User: The target is the phosphate regulon transcriptional regulatory protein PhoB, from Bacillota.

Target sequence: MVRIEAVLRRTASRCGKLTFTGLTIKPAKGEAQVDGAPLELTNFEFRLLHMFMQHPGQILSRTQILDTIYENNEKAVTERTIDVHIKNLREKIKEKTPKDYIQTVRGMGYKFAAN

Starting binder: SEFERLAEEFNEFLDEFAERIEKMSASGASRERLDEAYDLLAKYLDAFYMARKGKDEKLLEKYLKELKKDMRRILNQ

Predicted structure:
Amino acid sequence: MVRIEAVLRRTASRCGKLTFTGLTIKPAKGEAQVDGAPLELTNFEFRLLHMFMQHPGQILSRTQILDTIYENNEKAVTERTIDVHIKNLREKIKEKTPKDYIQTVRGMGYKFAAN
Amino acid sequence: SEFERLAEEFNEFLDEFAERIEKMSASGASRERLDEAYDLLAKYLDAFYMARKGKDEKLLEKYLKELKKDMRRILNQ
């Protein structure tokens, strides 16, 4: 488990492709699939998924998510705007697979699943 | 300042938009309509950060006006 997560992060940094337990994205093409089925994601949902896959196993607060995507500050928006996008992303994944990749960590934020 | 007042108002409308989208989803809105609403929310989130980064009050006011118009269109269908 830990070794796979480490390989995932390094592969993403170098070749722009991420694969984990049947979930694959190609950031340069904006393509995503899970268990062989394409995911029809909005641009922002893709950006969220990409960010999560670059930080596997790491709990990210809503503020940390915004800081990562926008690279500057956390003052701009309510946490609800992030929550609604993540909820929709999770629902789209659930339509294709019973696997749970993005987990809510109550009181802390979200985590890309290791299980 | 006027910039900070506009920024606060923008954030309030983004929060309301997100809340209203959740209600649309709970009411069974079509995937196509939901995806358009999520795209608009993301568009204005991007616009907000861009205008704040540049401290561009006129751009922020322009985007706020557009946000209000798009919210009314998508939420009142």

All structures and binding outcomes here are predicted from modeled complexes, not measured.

The first step is L45->M in the binder's second helix, where leucine rests against target F44, Y70 and V77. What happens?

Expert: The binder is predicted to bind more tightly, so this becomes the parent sequence. Methionine keeps those contacts and adds target T81 and H85, probably because its longer, flexible chain fills the site better.

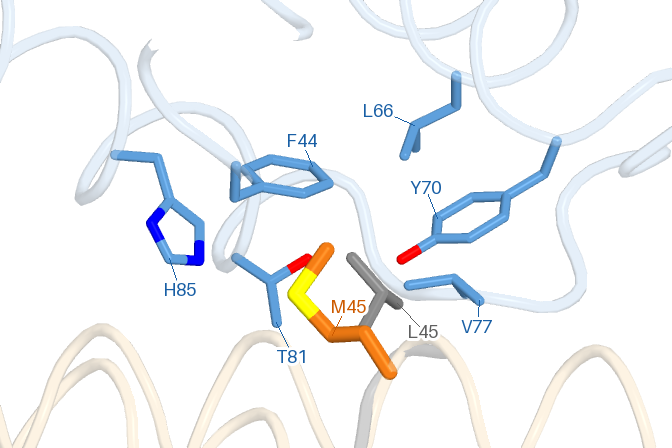
L45->M near target F44, Y70, V77, T81 and H85, with the old side chain gray, the new one orange and target residues blue. In every panel, a dashed line is a polar contact in that particular model; a bond that most other predictions lack is treated as absent in the text.

User: In the first helix, N11 touches target T78 and hydrogen-bonds to the A76 backbone. What about N11->D?

Expert: It is predicted to be very harmful, leaving no reliable binding pose. Aspartate lacks asparagine's hydrogen-bond donor, and its charge may sit badly near backbone oxygens.

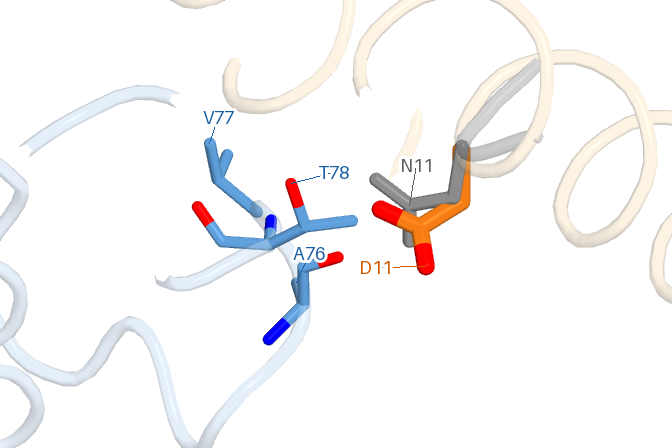
N11->D beside target A76, V77 and T78.

User: And R52->V, where the second helix meets target A76?

Expert: The variant is predicted to bind far more weakly, with no convincing placement. Short, branched valine probably cannot reach this target loop, and it loses the positive charge.

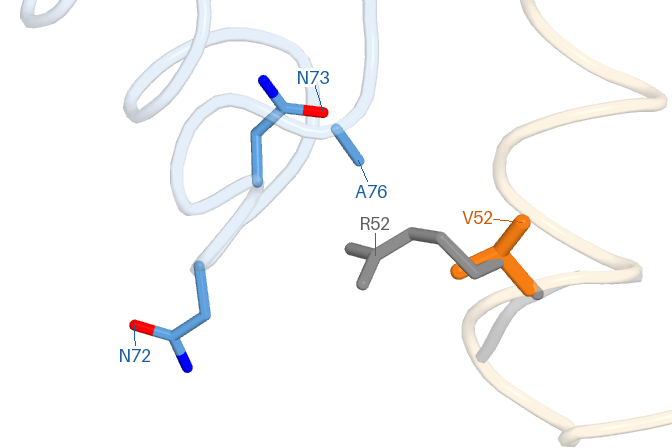
R52->V with target N72, N73 and A76.

User: The first helix's A18 nestles against target R80, T81 and V84. Does A18->E suit that spot?

Expert: It is predicted to be strongly harmful, and the pose becomes uncertain. Despite the nearby arginine, there is probably too little room for glutamate.

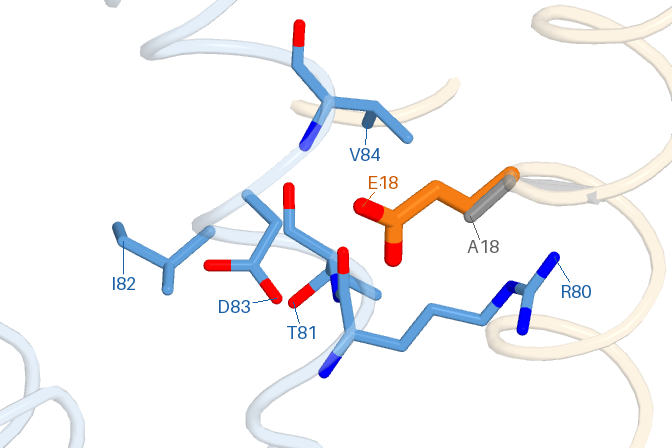
A18->E near target R80, T81 and V84.

User: Next come A18->L, D46->S and R52->I. Besides the contacts of A18 and R52, binder D46 forms a salt bridge with target R47 and hydrogen-bonds to Y70.

Expert: Much weaker binding is predicted, without a dependable pose. Crowding at 18, the lost salt bridge or shorter reach at 52 could each contribute.

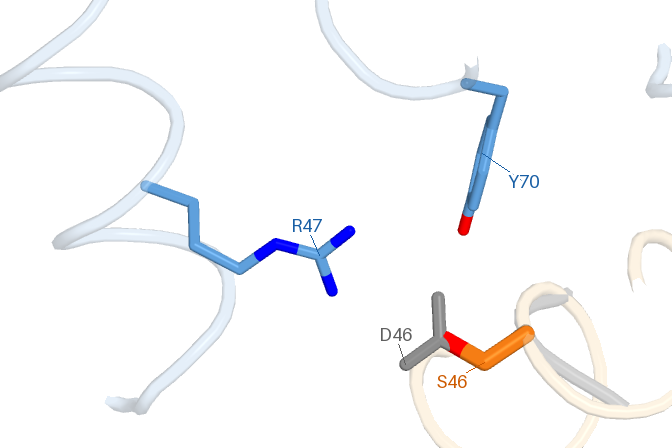
D46->S beside target R47 and Y70.

User: Binder A42 lies against target F44. How does A42->Y fare?

Expert: It is predicted to be very harmful, with no clear docking arrangement. A bulky ring probably prevents the second helix from approaching closely.

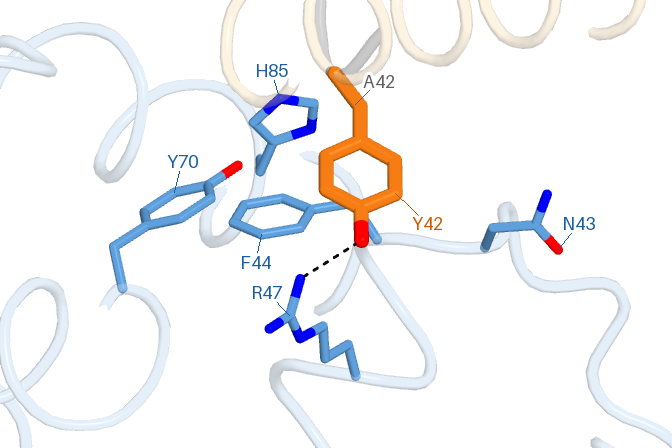
A42->Y near target F44, R47 and Y70.

User: What about M45->N, at the methionine touching target F44, Y70, V77, T81 and H85?

Expert: The binder is predicted to bind far more weakly and finds no settled position. Short, polar asparagine likely leaves this largely hydrophobic site underfilled.

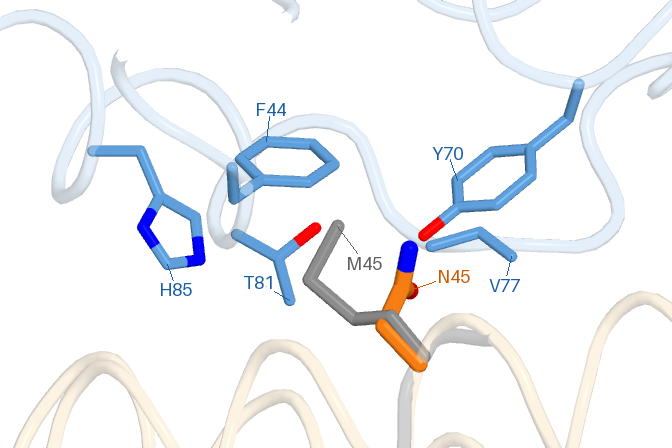
M45->N among target F44, Y70, V77, T81 and H85.

User: In the first helix, E19 leans on target R80. What does E19->D do?

Expert: It is predicted to be helpful and joins the parent sequence. Aspartate forms a salt bridge with R80, perhaps because the shorter chain positions the same charge better.

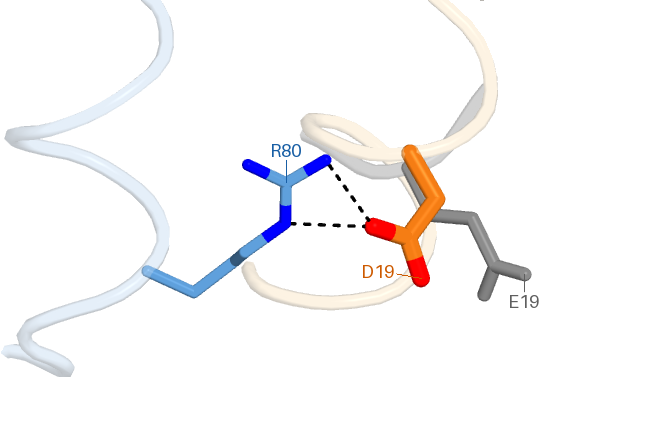
E19->D beside target R80.

User: Now F13->Q, L14->Q and Y38->S. Binder F13 has no lasting target contact, L14 grazes target T81, and Y38 covers target V84, H85 and N88.

Expert: Tighter binding is predicted, and all three carry forward. Q14 hydrogen-bonds to the target's A76 backbone and S38 to N88, while Q13 still makes no consistent contact. Target V84 gains binder I21 but loses A18 and E22, and binder N11 loses its bond to A76. The new hydrogen bonds may outweigh the losses, though no edit can be credited alone.

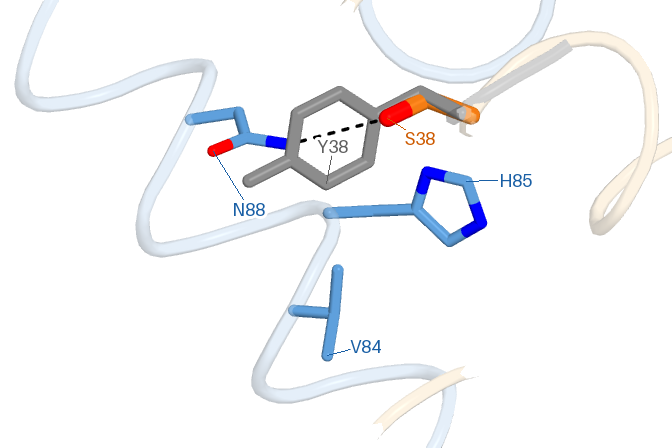
Y38->S near target V84, H85 and N88.

User: What about D35->S, D39->N and A42->M? Both aspartates touch target T42, and D35 also pairs with K92 while lying near the like-charged E45. A42 meets target F44.

Expert: Together they are predicted to be very harmful, giving no trustworthy pose. Methionine may crowd position 42 as tyrosine seemed to, but losing the salt bridge could also matter.

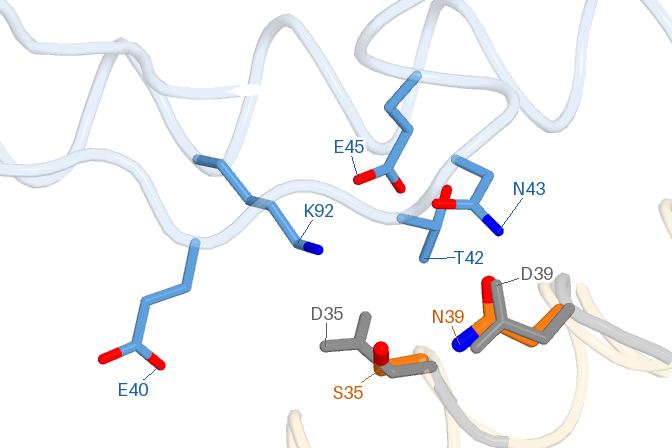
D35->S and D39->N near target T42, E45 and K92.

User: Binder D15 hydrogen-bonds to target T78 and contacts both T78 and R80. How about D15->E?

Expert: It is predicted to bind more weakly. Glutamate touches both residues but loses the hydrogen bond, suggesting that length matters even when charge is preserved.

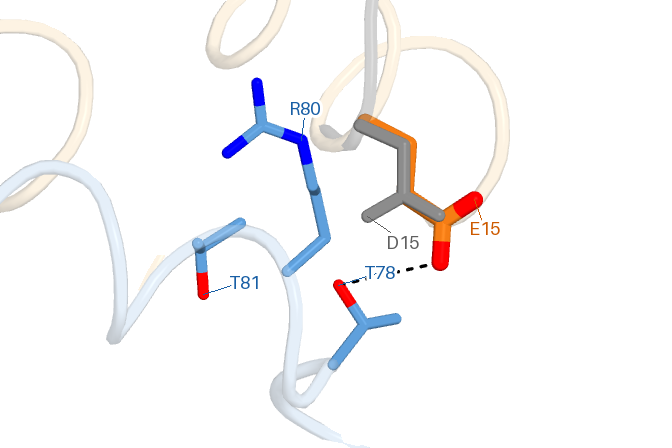
D15->E with target T78, R80 and T81.

User: And D15->Y, at that same contact with target T78 and R80?

Expert: This one is predicted to bind much more weakly. Tyrosine touches only R80, and binder Q14 loses its bond to target A76, although L41 gains target V84. The ring probably disrupts the close fit around T78.

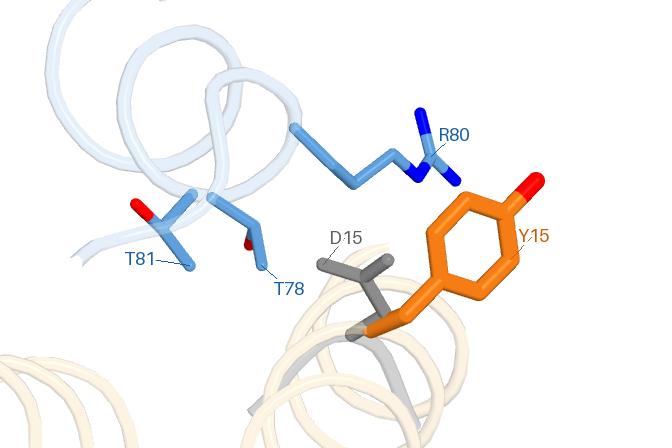
D15->Y with target T78, R80 and T81.

User: Next are S38->D, R52->I and K53->Y. Binder S38 bonds to target N88, R52 contacts A76, and K53 just brushes E71.

Expert: The set is predicted to be severely harmful, with no credible pose. Removing two positive charges and adding a negative one may be unfavorable near target E71 and E74, but the edits' effects cannot be separated.

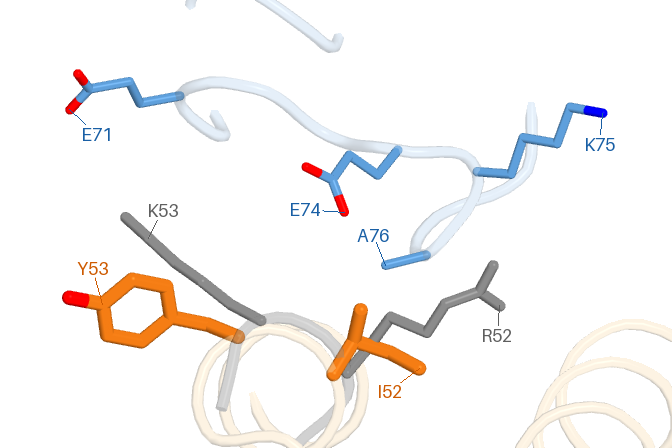
K53->Y and R52->I near target E71, E74 and A76.

User: What of R31->E, M45->L and Y49->F? Binder R31 touches target K92 and pairs with E95, and M45 fills the site by F44. Y49 contacts target Y70, E71 and A76 and hydrogen-bonds to the E71 backbone.

Expert: Far weaker binding is predicted, and the placement is unreliable. Likely costs include a reversed charge facing E95, the return to leucine and the loss of tyrosine's hydrogen-bonding hydroxyl.

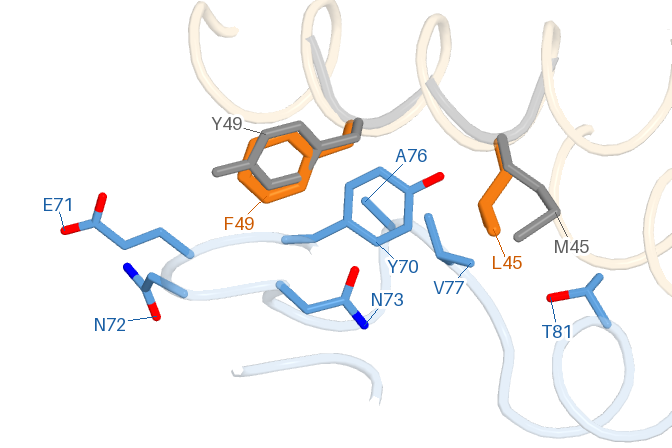
M45->L and Y49->F near target Y70, E71 and V77.

User: Now N11->K, E22->L and R52->K. Binder N11 touches target T78 and currently bonds to the K75 backbone, E22 forms salt bridges with R80 and K87, and R52 rests on A76.

Expert: The combination is predicted to bind more tightly and becomes the parent sequence. K11 keeps only the T78 contact, L22 trades its salt bridges for packing on V84, and K52 retains A76 while bonding to the E74 backbone. Binder S25 also bonds to target K87, Q14 meets T81 and L41 reaches V84. Better burial of V84 and the new hydrogen bonds may explain the joint gain.

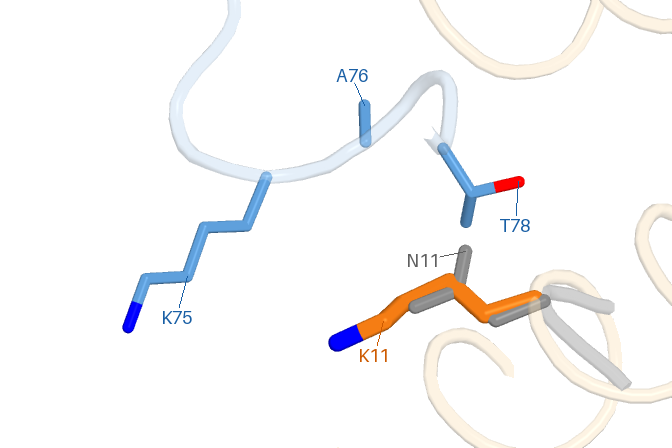
N11->K beside target K75, A76 and T78.

User: How about D19->Q, K52->I and K53->N? Binder D19 pairs with target R80, K52 holds E74 and A76, and K53 skims E71.

Expert: They are predicted to be very harmful, leaving the pose unresolved. Neither Q19 nor I52 can keep its predecessor's salt bridge or side-chain hydrogen bond, which may account for the drop.

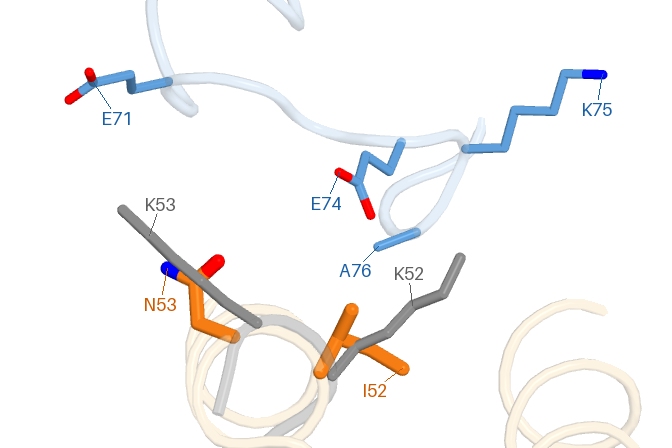
K52->I and K53->N near target E71, E74 and A76.

User: And D15->Y, S38->R and M45->Q? Binder D15 bonds to target T78 and S38 to N88, while M45 packs between F44, Y70, V77, T81 and H85.

Expert: The variant is predicted to bind far more weakly. Y15 touches only target R80, while R38 bonds to N88 and contacts V84. Q45 bonds to Y70 and H85 and touches V77, but loses F44 and T81. D15->Y was already costly alone, so the other edits' share is unclear.

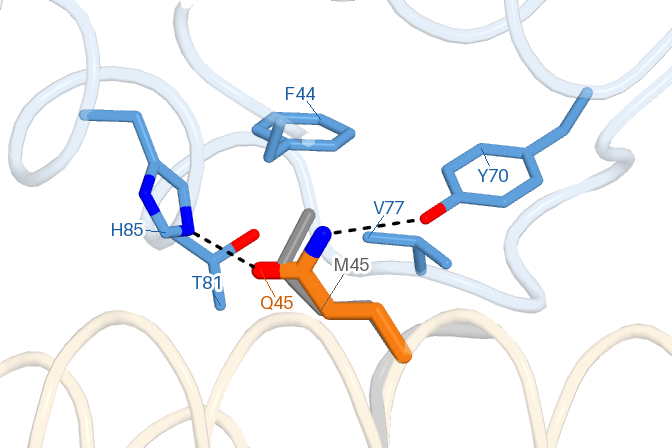
M45->Q among target F44, Y70, V77, T81 and H85.

User: Which design is best overall, and what does this target want?

Expert: The best carries N11->K, F13->Q, L14->Q, E19->D, E22->L, Y38->S, L45->M and R52->K, and is predicted to bind far more tightly than the starting binder.

Final binder: SEFERLAEEFKEQQDEFADRILKMSASGASRERLDEASDLLAKYMDAFYMAKKGKDEKLLEKYLKELKKDMRRILNQ

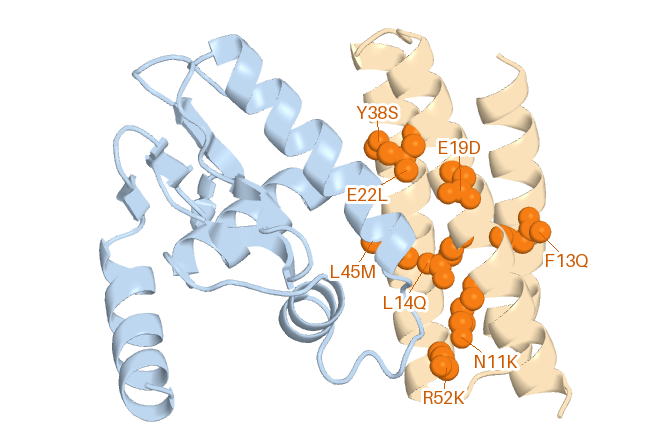
The whole final complex, with the target pale blue, the binder pale orange and side chains changed from the start as orange spheres.

The predictions favor a long, flexible hydrophobic side chain at binder position 45, with methionine reaching target F44, Y70, V77, T81 and H85. They favor small alanines at 18 and 42, and short aspartates at 15 and 19 for target T78 and R80. Position 52 suits a long, positive residue beside target A76.

With less direct evidence, they support hydrophobic cover for target V84 from binder I21, L22 and L41, and hydrogen bonds from Q14, S38 and Y49. The same goes for salt bridges from binder R31, D35 and D46 to target E95, K92 and R47, respectively.

They argue against bulk at 15, 18 or 42, aspartate at 11, a short polar residue at 45, and valine or isoleucine at 52.